# Substitutions in a minibinder against an archaeal ATP-cone protein

A helical phenylalanine, with lysines and arginines nearby, is the landmark of this site on the target, an ATP-cone domain-containing protein from Archaea. The structures and binding effects described here are plausible, but all were computed and none measured.

Target sequence: MVKVVKRDGRVEEFIPEKIVVSVLKAGAPVDVARRIARKIECMVMDRENVTAKELTKMILSELRAVNEEWYRNWIVFDMAVKKRRTEEELK

Starting binder, 91 residues: LNLEVFKKADPKLFDYVLELSEAMGKERAELIRQLSSGKISTLDFALKSYDIFKEAVENSEGKEILKSEDDYDDAFDIFFALSFEFKEKGV

Folding the sequences together gives this model.
Amino acid sequence: MVKVVKRDGRVEEFIPEKIVVSVLKAGAPVDVARRIARKIECMVMDRENVTAKELTKMILSELRAVNEEWYRNWIVFDMAVKKRRTEEELK
Amino acid sequence: LNLEVFKKADPKLFDYVLELSEAMGKERAELIRQLSSGKISTLDFALKSYDIFKEAVENSEGKEILKSEDDYDDAFDIFFALSFEFKEKGV
């Protein structure tokens, strides 16, 4: 079973439902989110490891192919969260 | 959504986030009403839910449980998934 290497170096199981949630956050309906998660699972299922960064790139590529607005929403959300974290660090 | 997968993957994190979600139940319900009525977009809902989530973490012992940026991201995904399920159930 493929493993996911997180940004902090931690290794965890590949959980397709995490992809489903990520796509839902971008505004897509659940059936689209499940389809994207299934496609990505098939793309990585024969690998020993995949990085969280690689998975993010795959998710964004699939989102852009389906709906440009959902792709942009993902990016807007990610930037907003990073901005909030930067502001916390400056305190 | 299959919330059982998240609980099986990390029971401690799931239980902690469930407590956060219950503690912020009124704020969450208000955001769900705004989303359902069309007053806010899915992106606005996600961003506002993140702010509620961060407040809940600051008011709890989250620093003992959430030690990395990946932990915060994983925790919020669970928080969002719980909110999405409440929206679907109509509660």

That phenylalanine, target F77, was surrounded by binder L43, A46, L47 and Y50 from helix 3 and F76 from helix 4. The binder's N-terminus lay against target E17, V20, V21 and L24, while the acidic residues of helix 4 faced the target's basic side chains. Each trial made substitutions in the baseline, the best binder so far.

## Trial 1

With K54->E in helix 3 and Y72->L in helix 4, predicted affinity increased, and both were kept. K54 had made no lasting contact, whereas E54 lay against target R84, plausibly a good charge match despite the nearby target E88. L72 settled against target R85, which the tyrosine had only grazed. Either substitution could have supplied the gain.

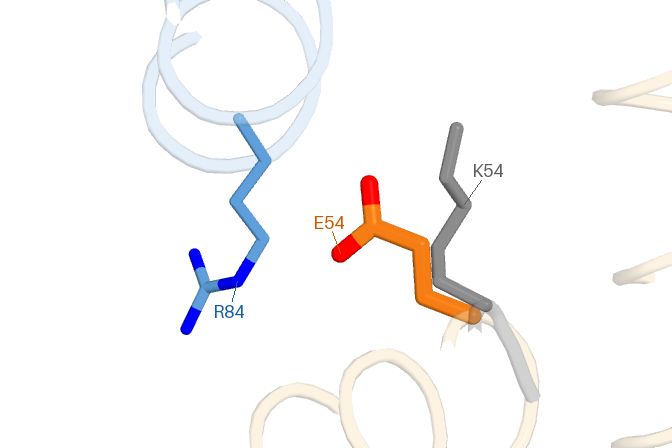
K54->E beside target R84, with the old side chain gray, the new one orange and target residues blue. Each close-up shows one of several predicted models, with close polar atoms joined by dashes; only those that persist from model to model count as bonds in the text.

## Trial 2

T42->I and Y50->W, both in helix 3, were together computed to be unfavorable and were dropped. Position 42 touched target G27 either way. The tryptophan still covered target F77 and V81, but lost the tyrosine's contact with target R84 and its hydrogen bond to R85, which may explain part of the cost.

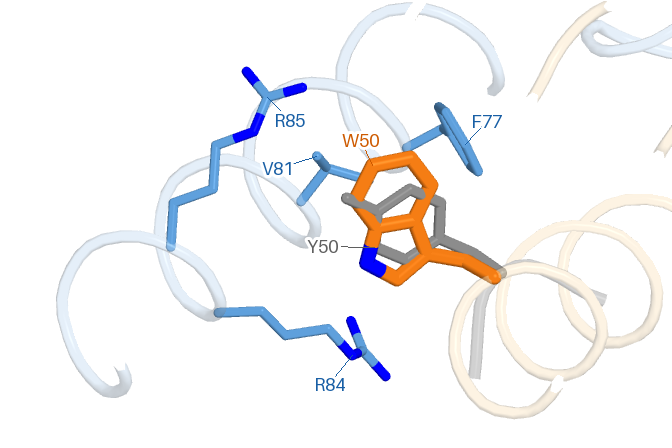
Y50->W among target F77, V81, R84 and R85.

## Trial 3

N2->D in the N-terminal loop and E54->V left predicted affinity essentially unchanged, so the baseline stood. Position 2 kept its hydrogen bond to target E17, made through the backbone. V54 let go of target R84, suggesting that this contact mattered little at this stage.

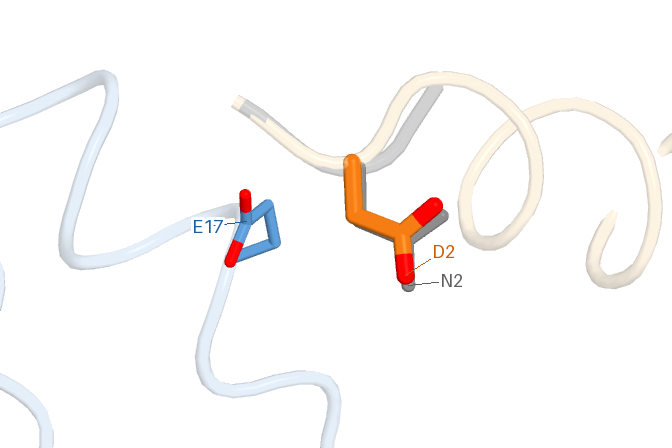
N2->D next to target E17.

## Trial 4

The pairing of Y50->M with E54->V was disfavored by the calculation. Methionine only brushed target F77, V81 and R84 and made no hydrogen bond to R85, while V54 again lost target R84. Because E54->V had been tolerated in trial 3, removing the tyrosine was the likelier cause.

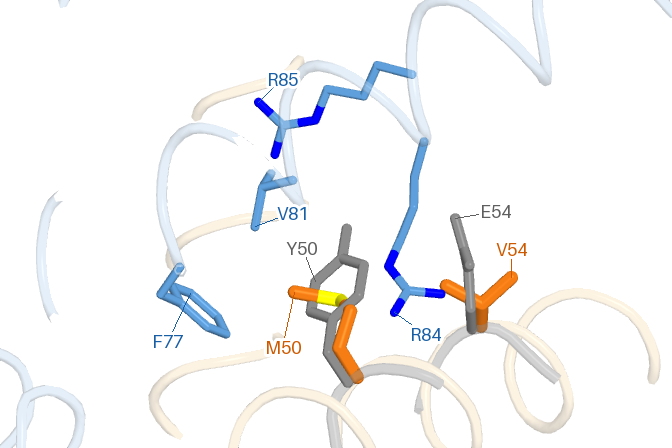
Y50->M and E54->V with target F77, V81, R84 and R85.

## Trial 5

L1->M and L72->Y were computed to be about neutral and were not adopted. M1 kept target E17, V20 and L24 but lost V21. Y72 came away from target R85, while binder E69 regained a salt bridge to that arginine, perhaps in compensation.

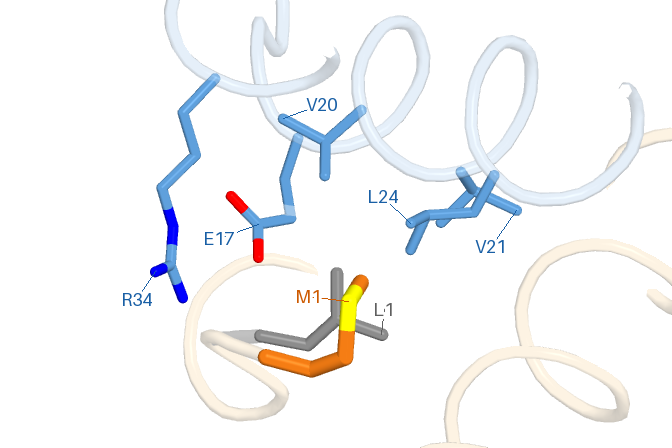
L1->M with target E17, V20, V21, L24 and R34.

## Trial 6

A46->L in helix 3 and D70->V in helix 4 were favored by the calculation, and both entered the baseline. The longer L46 kept target F77 and also reached K25. V70 gave up the aspartate's salt bridge to target R7 and its hydrogen bonds to the target backbone, resting instead against target K6, R7 and D8. Added nonpolar contact and relief of repulsion from target D8 may have outweighed those losses.

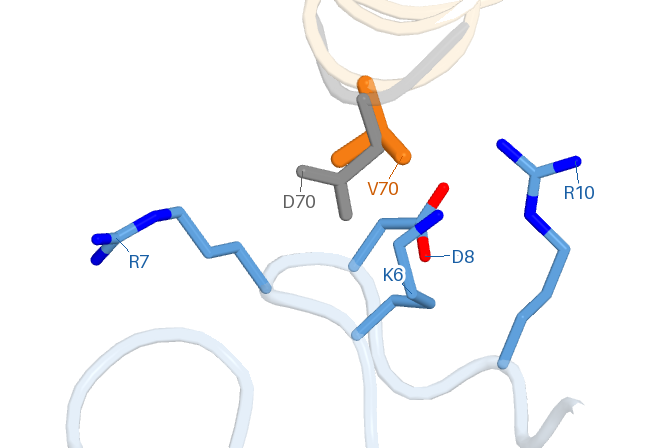
D70->V beside target K6, R7, D8 and R10.

## Trial 7

With Y50->V and V70->D, predicted affinity decreased sharply. The short V50 touched only target F77, losing V81, R84 and the hydrogen bond to R85. D70 recovered its polar bonds but again sat near the like charge of target D8. The size of the drop, beyond trial 4's, could reflect both substitutions.

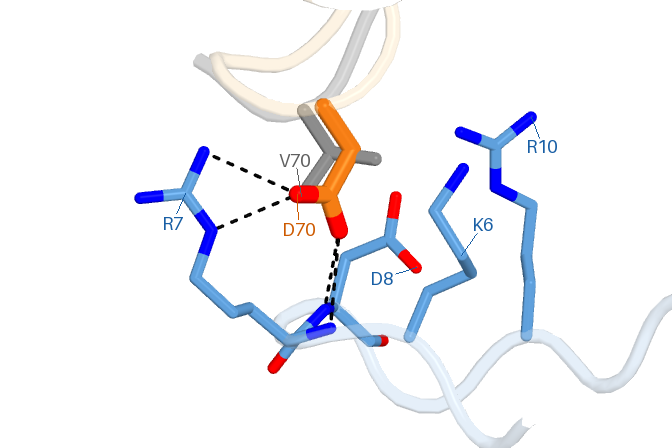
V70->D beside target K6, R7, D8 and R10.

## Trial 8

V70->K and F80->L, both in helix 4, had a strongly negative predicted effect. The lysine left target K6, R7 and D8 for R10 and a salt bridge with target E12. L80 kept target K25 but lost L24. The new ion pair apparently could not repay the packing lost at these positions.

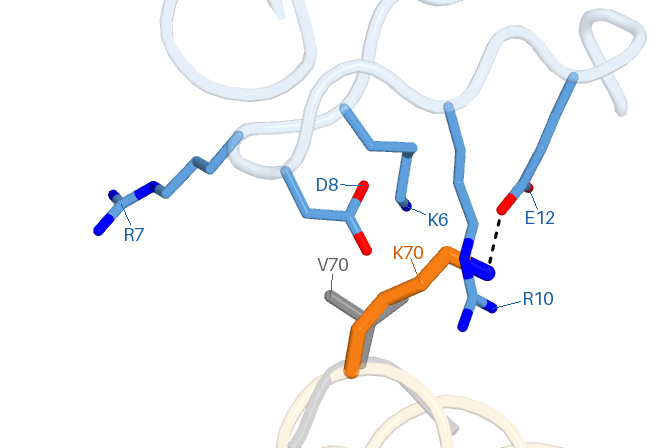
V70->K with target K6, R7, D8, R10 and E12.

## Trial 9

E54->Q, together with D74->Y in helix 4, was expected to hurt binding. In this baseline E54 formed a salt bridge with target R84, which glutamine scarcely reached. Y74 exchanged a salt bridge to target K6 for contact with K18. Removing acids that faced basic residues was a plausible cause.

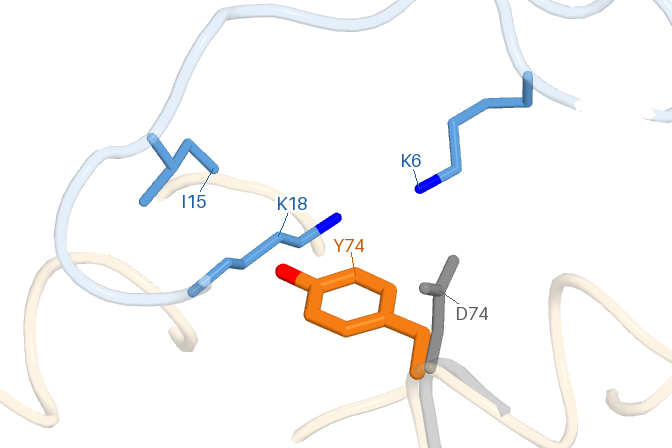
D74->Y near target K6, I15 and K18.

## Trial 10

E69->D and F86->L, both in helix 4, had a positive predicted effect and were carried forward. D69 kept the glutamate's contact with target R85 and added a salt bridge, perhaps because the shorter side chain placed its carboxylate better. Position 86 had no persistent target contact before or after, though an indirect contribution could not be excluded.

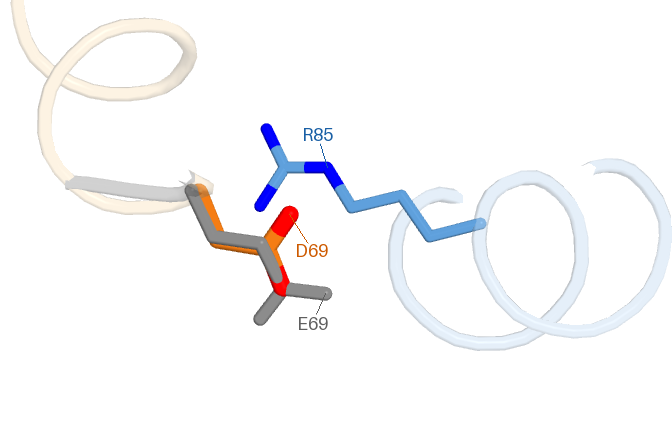
E69->D against target R85.

## Trial 11

L46->A and V70->D were computed to be unfavorable. A46 lost target K25, and D70 regained its bonds to target R7 and D8 along with the charge conflict at D8. Binder D69 also lost its bridge to target R85. This reversal of trial 6 supported L46 and V70 as a pair without separating their roles.

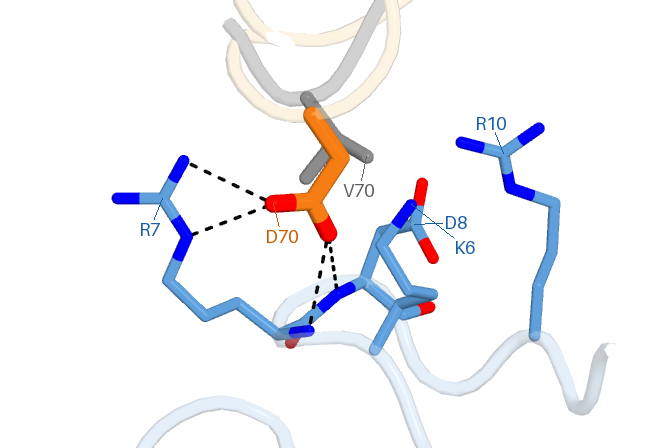
V70->D facing target K6, R7, D8 and R10.

## Trial 12

After L47->Q in helix 3 and V70->L, predicted affinity decreased. L47 had rested on target F77, whereas glutamine only skimmed that ring and its neighbors, probably a poor use of a polar group. The larger L70 shifted from target K6 toward R7 and R10 while keeping D8.

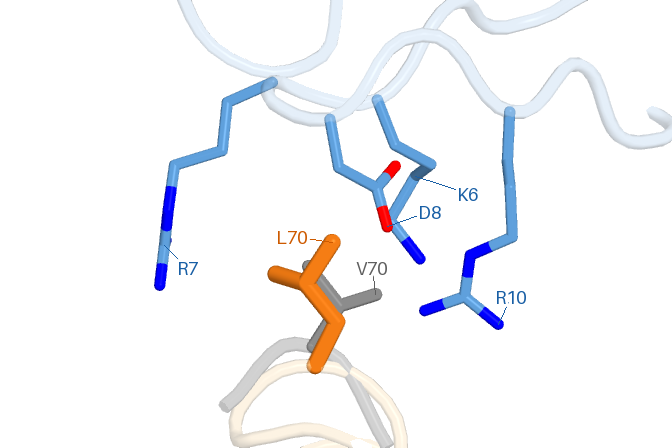
V70->L among target K6, R7, D8 and R10.

## Trial 13

E54->V with F80->V was disfavored by the calculation. V54 touched target R84 but could not form the salt bridge. V80 held target K25 and lost L24, just as leucine had, suggesting that spanning both takes the reach of an aromatic ring.

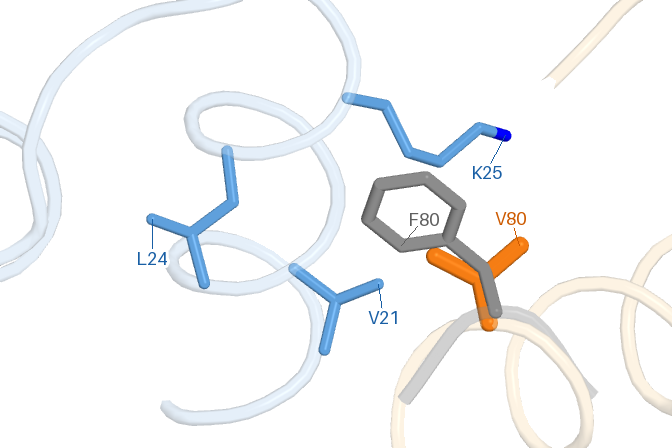
F80->V near target V21, L24 and K25.

## Trial 14

F6->L in helix 1 and D73->E in helix 4 were computed to be highly unfavorable. F6 had covered target E17, K18 and V21, but leucine reached only E17. E73 kept the salt bridge to target R7 and lost the one to R85, and binder Y50 lost its hydrogen bond there too. Either region could account for the drop.

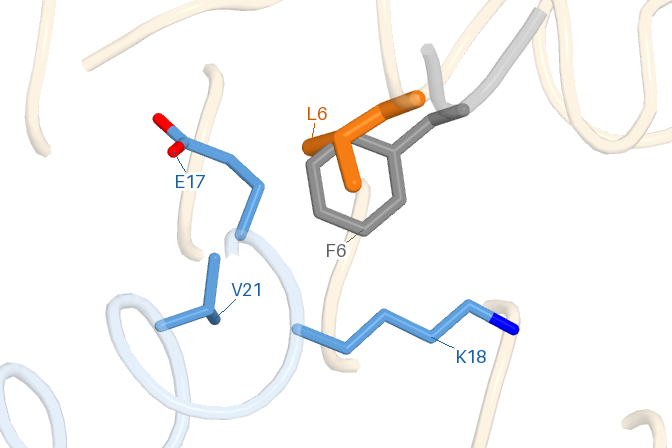
F6->L against target E17, K18 and V21.

## Trial 15

L1->M and L72->Y, repeated on the newer baseline, made little predicted difference and were left out. M1 lost target V21 and L24, while Y72 this time stayed against target R85. Both positions seemed tolerant of these exchanges.

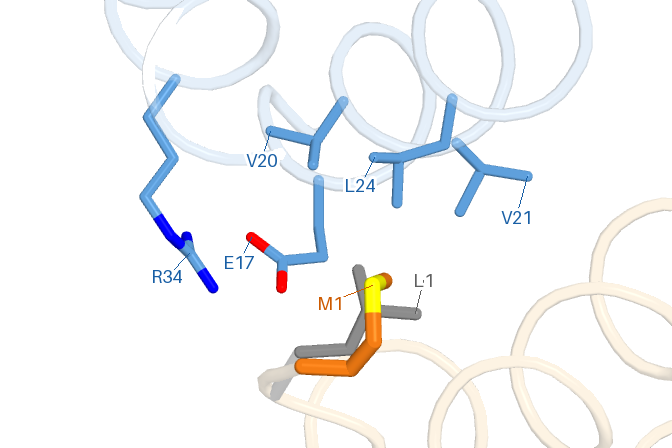
L1->M beside target E17, V20, V21, L24 and R34.

## Trial 16

For L43->F in helix 3 and F80->Y, the predicted effect was negative. F43 added target F77 to its contacts with N73 and V76, and Y80 kept target L24 and K25. Binder D69 lost its bridge to target R85, but the contacts at the substituted positions did not explain the result.

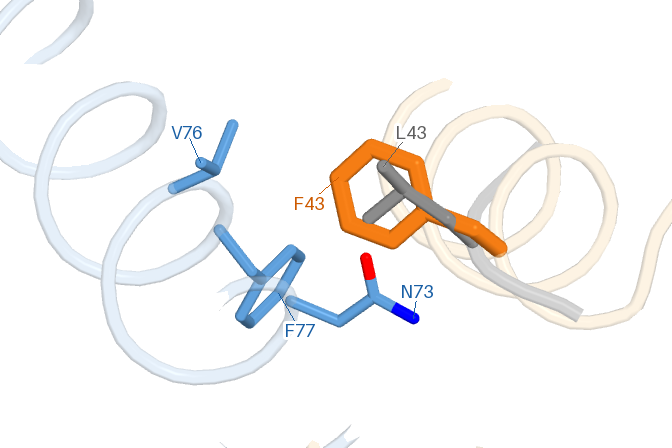
L43->F with target N73, V76 and F77.

## Trial 17

N2->D combined with T42->I was expected to hurt. Both positions kept their partners, target E17 and G27, although binder Y50 lost its hydrogen bond to target R85 and binder L72 its contact there. Since N2->D had been tolerated earlier and T42->I also featured in trial 2, suspicion fell on the isoleucine, without a clear local reason.

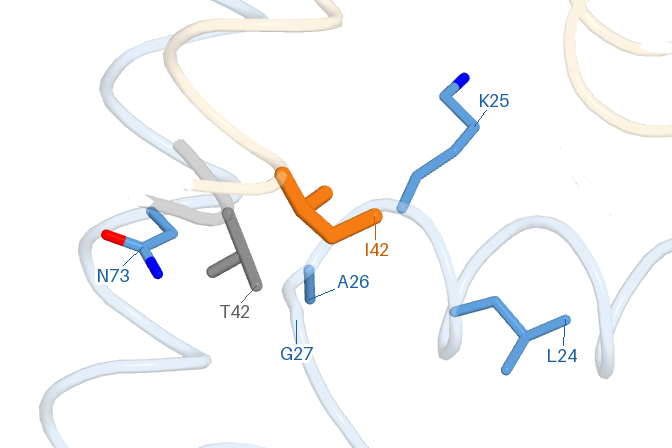
T42->I near target L24, K25, A26, G27 and N73.

## Trial 18

L1->M, with Q34->E in helix 2, left predicted affinity about level, and the baseline was retained. M1 kept target E17 and V21 while losing V20 and L24. Neither residue at binder position 34 engaged the target consistently.

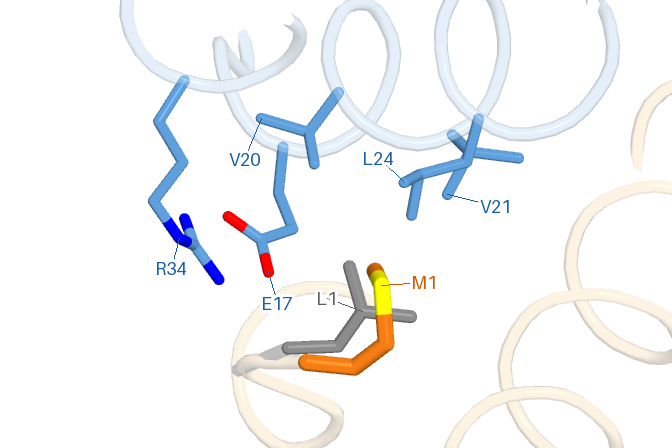
L1->M among target E17, V20, V21, L24 and R34.

## The final design and what the target wants

The best design was the baseline from trial 10, carrying A46->L, K54->E, E69->D, D70->V, Y72->L and F86->L. The calculation favored it over the start by a wide margin and modelled its interface with confidence.

Final binder: LNLEVFKKADPKLFDYVLELSEAMGKERAELIRQLSSGKISTLDFLLKSYDIFEEAVENSEGKEILKSDVDLDDAFDIFFALSFELKEKGV

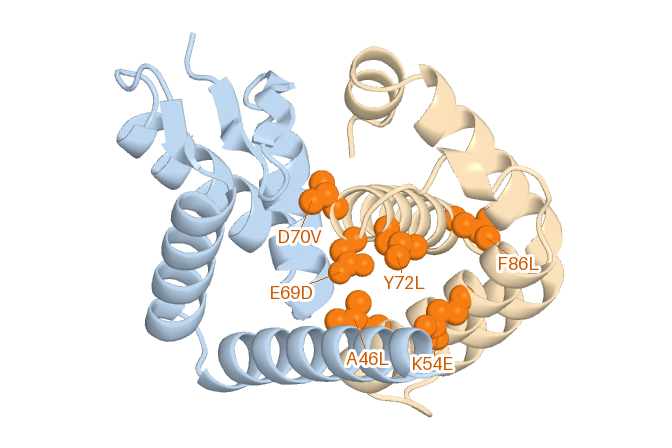
The final complex, with the target pale blue, the binder pale orange and side chains that differ from the start as orange spheres.

The predictions favor a nonpolar cover over target F77, provided by binder L46, L47, Y50 and F76. Tyrosine appears to suit position 50 because it also reaches target V81 and R84 and hydrogen-bonds to R85. On the helix bearing target V21 and L24, they favor phenylalanines at binder positions 6 and 80.

Around this core, the favored design sets acids against the target's basic residues: binder D51 and E54 at target R84, binder D69 and D73 at target R85, and binder D74 at target K6. Binder position 70 is the exception. It sits beside target D8, and designs with valine there fared better than those with aspartate, lysine or leucine.

The predictions argue against replacing binder Y50, shrinking F6 or F80, making L47 polar or putting isoleucine at position 42, whereas position 1 accepts leucine or methionine. Because substitutions always came in pairs, each of these preferences remains an inference.